# Designing a minibinder for a DUF1508 domain-containing protein

The target is a DUF1508 domain-containing protein from the Rhizobium/Agrobacterium group.

Target sequence: MSSLSGYETHEGLSVRVEIFQIAGTDHWWLEVIDTNGRLTRWDAPFASEKDAYLEFCATVVIEGMREFTQ

Starting binder: QSEERAAILAVLFHFYRKFGFDFDDEEMREFFERYGPKLGEIFQKLMAMREEARKKKPPSKNKTSKRPPGATTKVLKKVLPIMEEFLKEIQ

Backbone model:
């Protein structure tokens, strides 16, 4: 699991960001889990953990934390 | 409007702090003073994109949502080079 994984609080809402690599690959996956267990999953991998984390940040900026929560 | 721009930049500074850049509130204010006018058109476009995205229905009430990789990053990339130029100057 990437050191970029963790809890992220924005707009007064919190989610857990998980950035991980499947063993034997150079591919990084991004998942975001809200406090109720709702899962947002990107359906193909990123080339780096930085790219995955940037996509999370971009989603917060453009779509907001409500994209992840209900 | 200026509050929303500040919120966007706070997320972007949070991103760069994860990669080892250490900067304080004074450096953030210097960024706003120096690059605010250059970012104005880009931020207006970003804020319009945010408003459009947030008017859409939530993607799903179900427990799992799927997203294509990199699409949202592509939208944000217009701001990133300006911010990186500033960060190089203070490092």
């Amino acid at each position: 699991m990437s050191s970029l994984s963790g809890y992220e609080t924005h707009e007064g809402l919190s989610v857990r960001v998980e950035i991980f690599q499947i063993a034997g690959t150079d591919h990084w996956w991004l998942e975001v889990i809200d406090t109720n267990g709702r899962l947002t999953r990107w359906d193909a991998p990123f080339a780096s953990e930085k790219d995955a984390y940037l996509e999370f940040c971009a989603t917060v900026v453009i779509e907001g934390m409500r994209e992840f929560t209900q | 409007q200026s509050e929303e721009r500040a919120a966007i930049l706070a997320v972007l500074f949070h991103f760069y702090r994860k990669f080892g850049f250490d900067f304080d509130d004074e450096e953030m204010r210097e960024f706003f003073e120096r690059y605010g006018p250059k970012l104005g058109e880009i931020f207006q476009k970003l804020m319009a994109m945010r408003e459009e995205a947030r008017k859409k229905k939530p993607p799903s009430k179900n427990k799992t949502s799927k997203r294509p990789p990199g699409a949202t990053t592509k939208v944000l990339k217009k701001v990133l080079p300006i911010m990186e130029e500033f960060l190089k100057e203070i490092q």

All structures and outcomes here are computed predictions, so experiments might tell a different story.

## Helix 1 and the long loop

Q: Round 1 takes the starting binder as the reference, the best design so far. What does tryptophan do in place of binder Phe15, which rests against target Lys50, Tyr53, Leu54 and Cys57?

A: Predicted binding is reduced, and Phe15 stays. The model cannot place the binder reliably, perhaps because the larger ring crowds this patch.

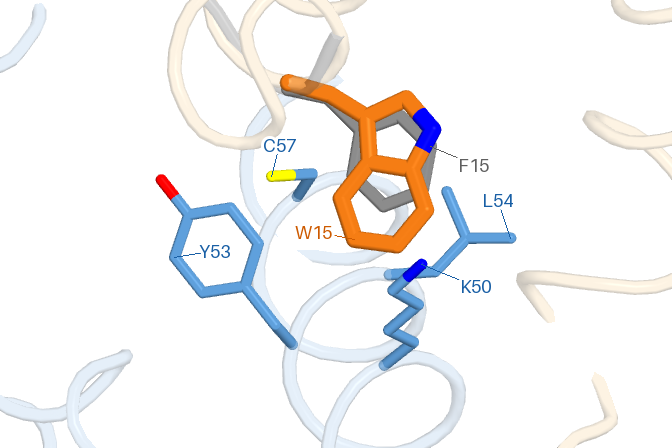
Tryptophan (orange) in place of binder Phe15 (gray), with target Lys50, Tyr53, Leu54 and Cys57 (blue). The close-ups each come from a single predicted structure, whose polar contacts are dashed; the text goes by what most predictions agree on, which may be fewer bonds.

Q: Binder Arg67, in the loop, lies on target Thr40 and Trp42, pairs backbones with Arg41 and Asp43, and forms salt bridges with Glu63 and Glu67. How does lysine fare in its place?

A: It ranks far higher and becomes the reference. Lys67 only grazes target Trp42 and Asp43, while binder Lys66 takes over most of the arginine's contacts. The loop appears to slide by one residue, possibly into a better fit.

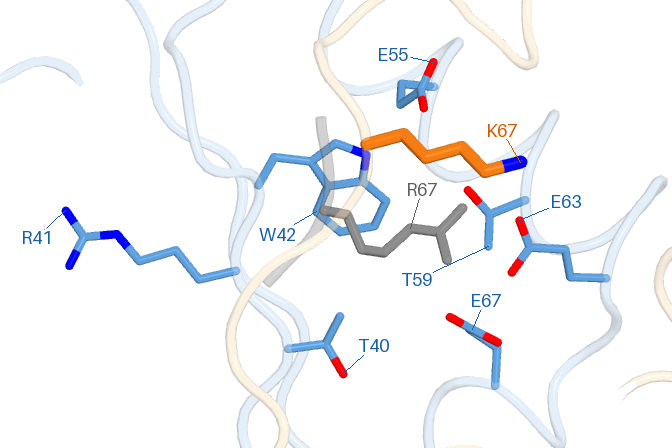
Lysine in place of binder Arg67, with target Thr40, Trp42, Glu63 and Glu67.

Q: Round 3 puts histidine in place of Arg50, threonine in place of Ser60, methionine in place of Lys66 and alanine in place of Leu76. These binder residues respectively meet target Val61 and Ile62, graze Arg38, bridge to Glu63 and Glu67, and touch Ala58. What follows?

A: The variant ranks far lower and is dropped. It has no dependable bound arrangement. Lost charge pairing may contribute, but no single mutation can be blamed.

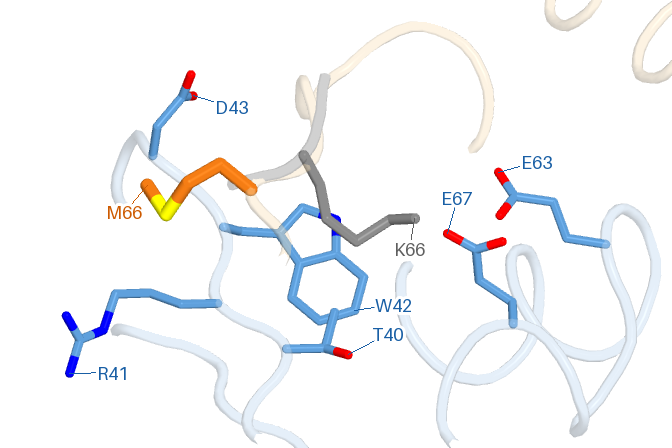
Methionine in place of binder Lys66, with target Trp42, Glu63 and Glu67.

Q: Binder Pro58 touches target Arg66 and Gln70, binder Lys61 brushes target Arg38 and Gln70, and binder Leu80 meets target Leu54. What about valine in place of Pro58 and of Leu80, with glutamate in place of Lys61?

A: Predicted binding is greatly reduced, so the reference stands. Neither valine holds a target contact, and Glu61 only brushes target Arg38. At position 80, valine may be too short to reach.

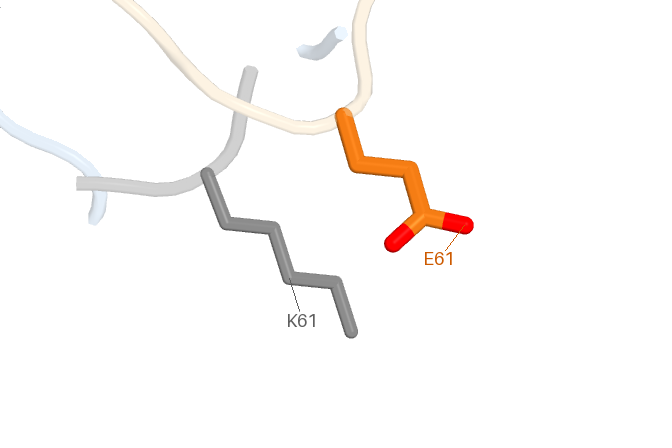
Glutamate in place of binder Lys61, with the old binder laid onto the new pose.

Q: Round 5 tries leucine in place of binder Phe15, on the patch around target Tyr53, and methionine in place of binder Thr64, whose backbone pairs with target Arg41. How does it rank?

A: It is far inferior by the score and is discarded. Leu15 keeps only target Tyr53 and Cys57, while Met64 trades the backbone pairing for contact with target Leu39. Binder Arg54 also loses hydrogen bonds. Either mutation could be responsible.

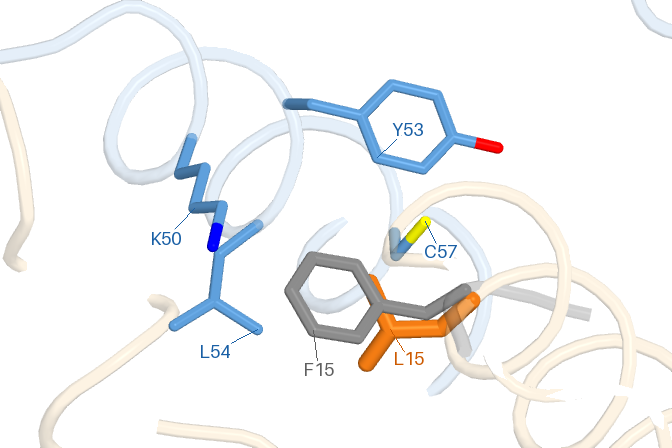
Leucine in place of binder Phe15, with target Lys50, Tyr53, Leu54 and Cys57.

Q: Binder Phe19, in helix 1, lies against target Leu4 and Lys50, and binder Lys56, in the loop, skims target Arg66. What comes of leucine in place of Phe19 and arginine in place of Lys56?

A: Predicted binding is improved, and both mutations join the reference. Leu19 keeps the same partners, while Arg56 bridges to target Glu63 and bonds through its backbone to target Arg66. Binder Glu84 also gains a salt bridge with target Lys50, so added charge pairing is a plausible reason.

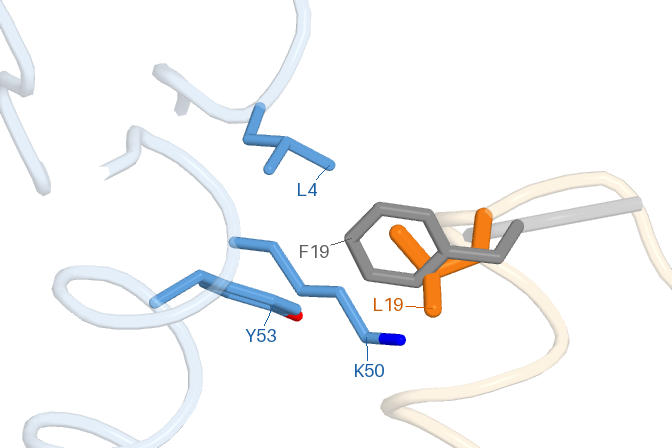
Leucine in place of binder Phe19, with target Leu4, Lys50 and Tyr53.

Q: Round 7 puts tyrosine in place of His14, valine in place of Arg50, aspartate in place of Ser65 and leucine in place of Thr72. Of these binder residues, His14 hydrogen-bonds to target Glu8 and Tyr53, Arg50 to the backbone of target Val61, and Ser65 to that of target Arg41. Thr72 touches target Ala58 and Ile62. What happens?

A: By the model, this variant is far less likely to bind, and it is set aside. No reliable complex emerges, so the contacts cannot explain why.

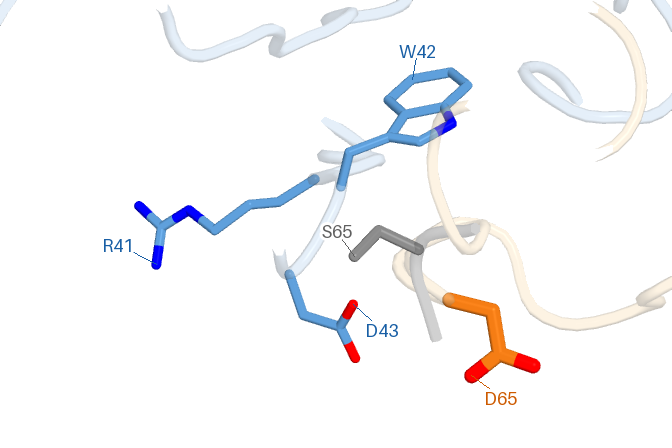
Aspartate in place of binder Ser65, laid onto the earlier pose, with target Arg41, Trp42 and Asp43.

Q: Binder Lys63 bridges to target Glu67, binder Gly70 grazes target Glu55, and binder Thr72 sits on target Ala58 and Ile62. What about proline in place of Lys63, serine in place of Gly70 and alanine in place of Thr72?

A: The trio ranks higher and is carried forward. Pro63 pairs backbones with target Leu39, the Ser70 backbone bonds to target Glu55, and Ala72 keeps target Ile62. The new backbone bonds may outweigh the lost salt bridge.

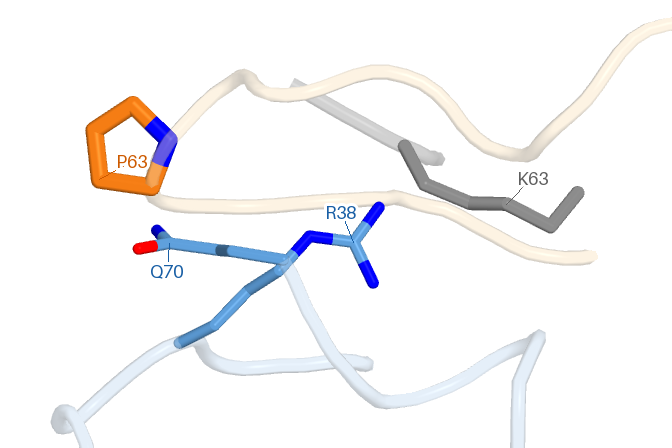
Proline in place of binder Lys63, with the old binder laid onto the new pose beside target Arg38 and Gln70.

## Around the target's helix

Q: Round 9 puts glycine in place of binder Phe15, removing the ring that lies on target Lys50, Tyr53, Leu54 and Cys57. What is the effect?

A: Predicted binding is essentially unchanged, and the reference keeps Phe15. Gly15 scarcely reaches the target, but binder Val11 and Leu12 find new contacts that may compensate. The ring appears dispensable in this design.

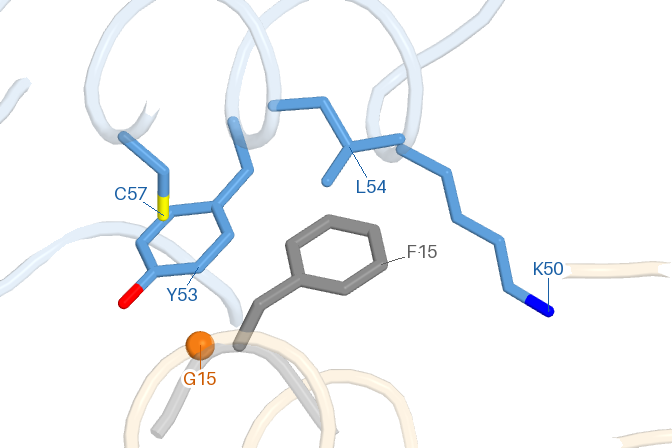
Glycine in place of binder Phe15, with target Lys50, Tyr53, Leu54 and Cys57.

Q: In binder helix 3, Leu76 rests on target Ala58. How does tyrosine do in its place?

A: It is predicted to weaken binding and is not kept. Tyr76 reaches target Leu54, Ala58 and Val61, but binder Leu80 loses its hold on target Leu54. The bulky ring may gain contacts at its neighbor's expense.

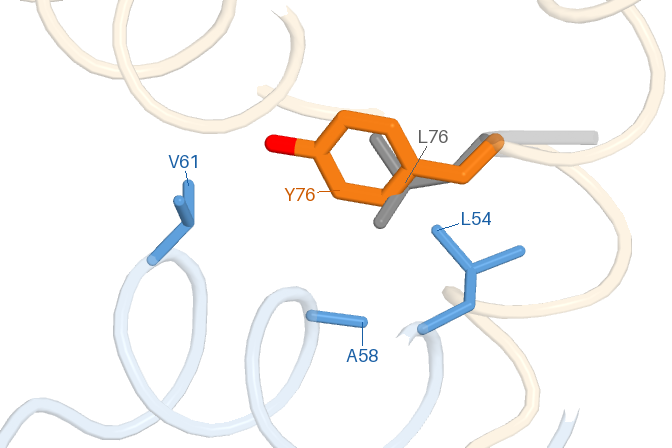
Tyrosine in place of binder Leu76, with target Leu54, Ala58 and Val61.

Q: What about valine in place of that same Leu76, together with glycine in place of binder Ser70, whose backbone bonds to target Glu55?

A: The pair ranks about level, leaving the reference as it is. Val76 still touches target Ala58, and Gly70 keeps the backbone bond, which needs no side chain.

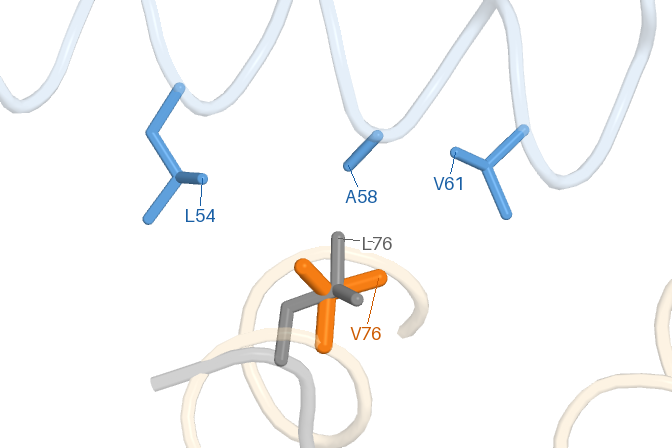
Valine in place of binder Leu76, with target Leu54, Ala58 and Val61.

Q: In the current reference, binder Lys66 only brushes target Arg41. What does valine do in its place in round 12?

A: Predicted binding is about the same, so Lys66 remains. Val66 meets target Asp43, while binder Lys67 loses contact with target Thr59 and its bridge to target Glu63. Gains and losses may cancel.

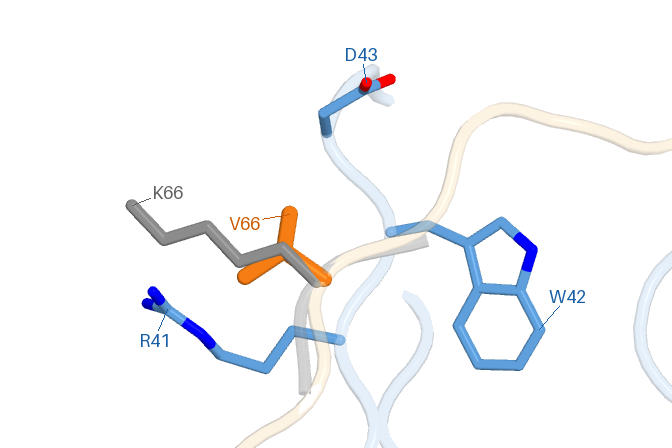
Valine in place of binder Lys66, with target Arg41, Trp42 and Asp43.

Q: Binder Val11 touches target Cys57 and Val61, binder His14 hydrogen-bonds to target Glu8 and Tyr53, and binder Arg54 bonds to target Val61, Ile62 and Arg66. What follows from methionine in place of Val11, leucine in place of His14 and asparagine in place of Arg54?

A: The design ranks far lower and is dropped. Met11 adds target His10 and Val60, but Leu14 and Asn54 make only glancing contact. The extra nonpolar packing probably fails to repay the lost hydrogen bonds.

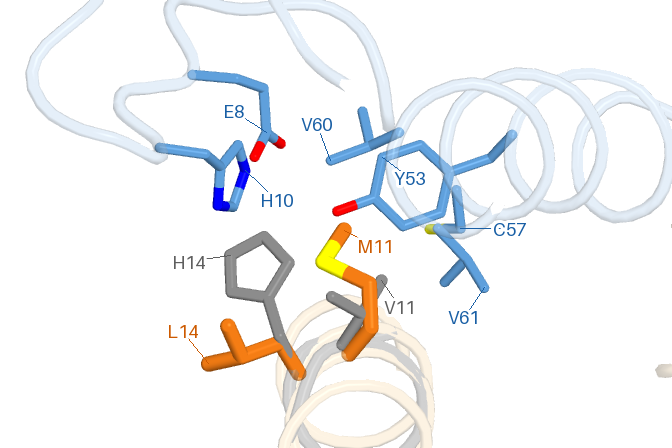
Methionine in place of binder Val11 and leucine in place of His14, with target Glu8, His10, Tyr53 and Val61.

## The loop and the charged edges

Q: Round 14 puts glutamine in place of Arg50, arginine in place of Thr64, proline in place of Ser65 and asparagine in place of Lys67. Of these binder residues, Arg50 bonds to target Val61, Thr64 touches target Leu39, and Ser65 pairs backbones with target Leu39 and Arg41. Lys67 lies along target Thr40 to Asp43 and bridges to target Glu63 and Glu67. What results?

A: The variant is superior by the score and becomes the reference. Gln50 keeps its hydrogen bond, Arg64 has no lasting contact, Pro65 rests on target Arg41 and Asp43, and Asn67 bonds to target Asp43. Binder Lys66 takes up the site by target Trp42. Proline may stiffen this arrangement, though its effect is not isolated.

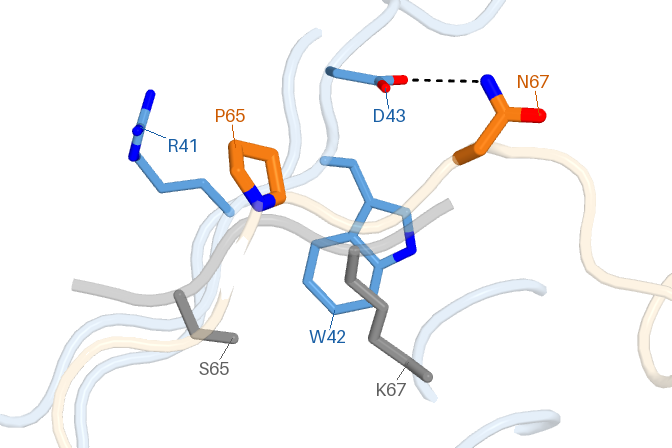
Asparagine in place of binder Lys67 and proline in place of Ser65, with the old binder laid onto the new pose beside target Arg41, Trp42 and Asp43.

Q: Binder Gln50, in helix 2, bonds to the backbone of target Val61, and binder Leu76 touches target Ala58. What about arginine in place of Gln50 and isoleucine in place of Leu76?

A: The ranking hardly moves, and neither is adopted. Both keep the old contacts and add packing against target Val61, suggesting that either side chain can do each job.

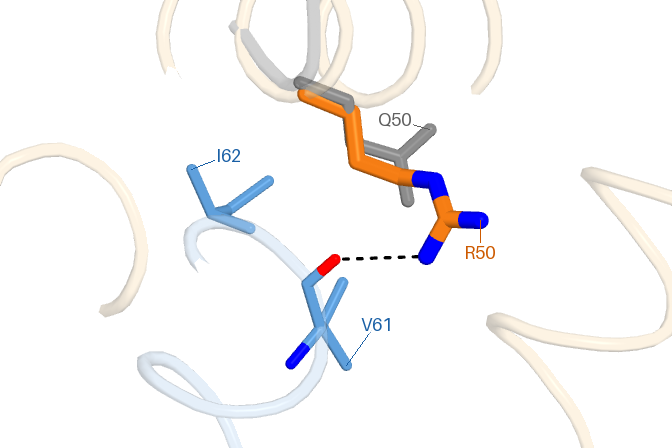
Arginine in place of binder Gln50, with target Val61 and Ile62.

Q: Binder Glu84, in helix 3, forms a salt bridge with target Lys50. What does arginine do in its place?

A: It is predicted to weaken binding greatly, so Glu84 stays. Arg84 finds no stable partner, and binder Ile8 and Val11 lose contact with target Val61. Repulsion from the target's lysine may shift the whole binder.

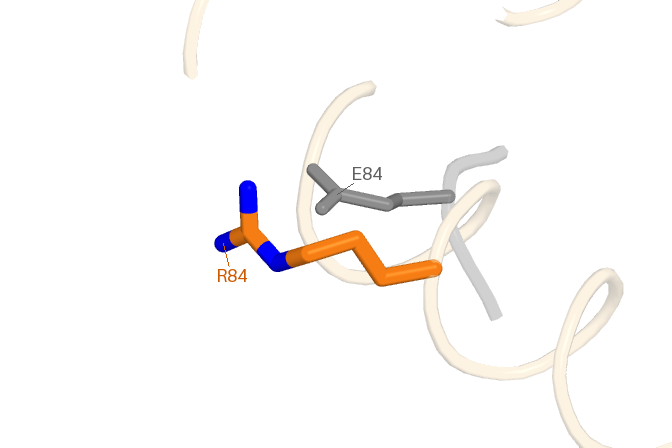
Arginine in place of binder Glu84, with the old binder laid onto the new pose.

Q: Round 17 puts glutamate in place of Gln50, methionine in place of Arg56, glutamine in place of Ala72 and glutamate in place of Thr73. These binder residues respectively bond to target Val61, bridge to Glu63, touch Ala58 and Ile62, and bond to Glu55. How does it fare?

A: Predicted binding is sharply reduced, and the reference holds. The model finds no trustworthy placement, possibly because the new negative charges approach target Glu55 and Glu63 while a positive one disappears.

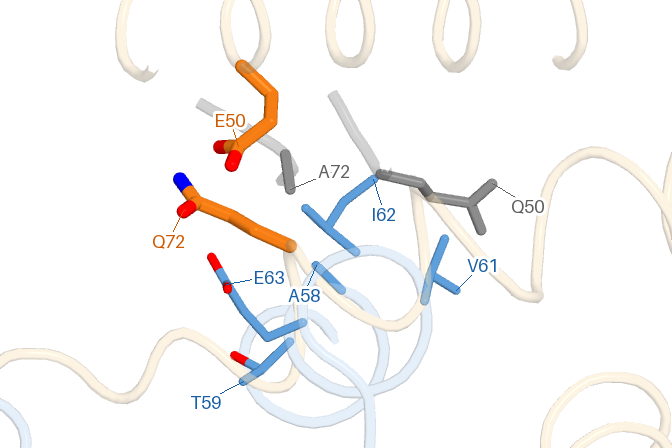
Glutamate in place of binder Gln50 and glutamine in place of Ala72, laid onto the earlier pose, with target Ala58, Val61, Ile62 and Glu63.

Q: Binder Lys66 now lies on target Thr40 and Trp42 and bridges to target Glu67, while binder Pro68 nestles against target Trp42, Ala44 and Phe46. What about valine in place of Lys66 and lysine in place of Pro68?

A: The pair ranks lower and is discarded. Val66 retains the backbone pairing and target Trp42 but loses the salt bridge, and Lys68 merely grazes target Glu55. Either loss could matter, since valine's neutral result in round 12 comes from a differently seated loop.

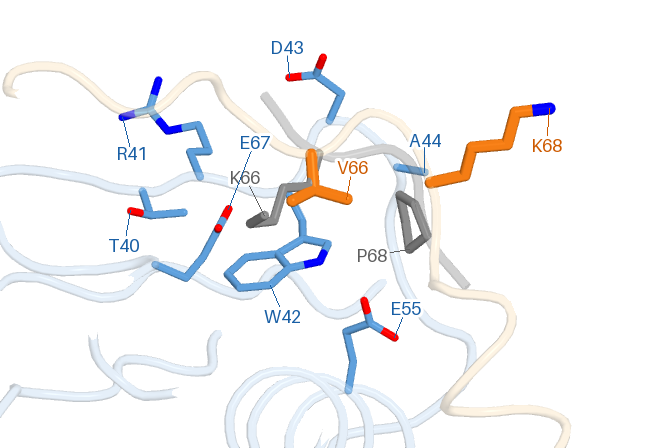
Valine in place of binder Lys66 and lysine in place of Pro68, with target Trp42, Ala44, Glu55 and Glu67.

Q: Binder Arg56 bridges to target Glu63. How does lysine do in its place?

A: Predicted binding is effectively unchanged, and Arg56 is retained. Lys56 makes the same bridge and adds a backbone bond to target Arg66, so either positive residue seems to serve.

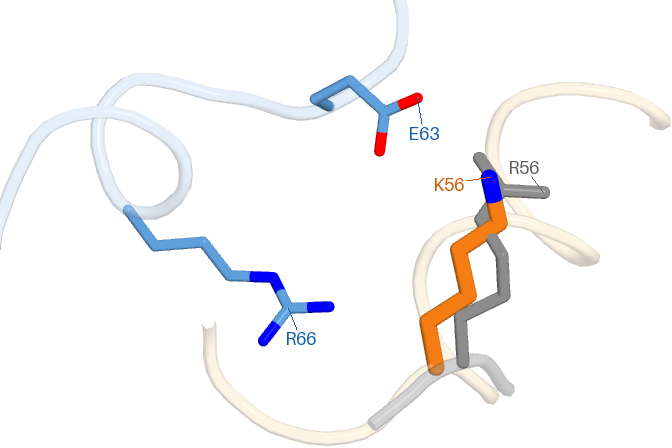
Lysine in place of binder Arg56, with target Glu63 and Arg66.

## The whole interface

The best design is the one from round 14, which ranks far above the start and has a confidently predicted interface. Its mutated residues are Leu19, Gln50, Arg56, Pro63, Arg64, Pro65, Asn67, Ser70 and Ala72.

Final binder: QSEERAAILAVLFHFYRKLGFDFDDEEMREFFERYGPKLGEIFQKLMAMQEEARKRKPPSKNPRPKNPPSAATKVLKKVLPIMEEFLKEIQ

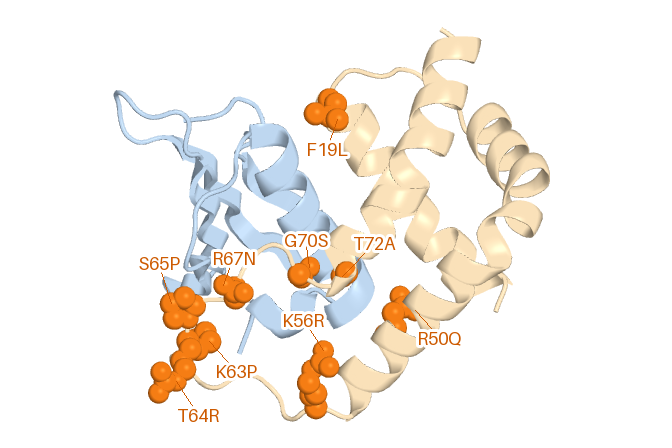
The final complex, with the target pale blue, the binder pale orange and side chains that differ from the start as orange spheres.

The predictions favor modest nonpolar side chains at binder positions 8, 11, 72, 76 and 80, covering the target helix from Leu54 to Ile62. Around them, they favor hydrogen bonding from binder His14 and Thr73, and from glutamine or arginine at 50. The preferred charges complement the target's: positive at 56 for target Glu63, and negative at 84 for target Lys50.

In the loop, the favored design pairs its backbone with target Arg41 and Asp43 and sets binder Lys66 and Pro68 against target Trp42. Many of these preferences come from combined mutations and remain inferences.

The predictions argue against larger rings at binder positions 15 and 76, although smaller residues can be tolerated at both. They also argue against arginine at 84 and, less certainly, against adding acidic residues near target Glu55 and Glu63 or trading the hydrogen bonds of binder His14 for nonpolar contact.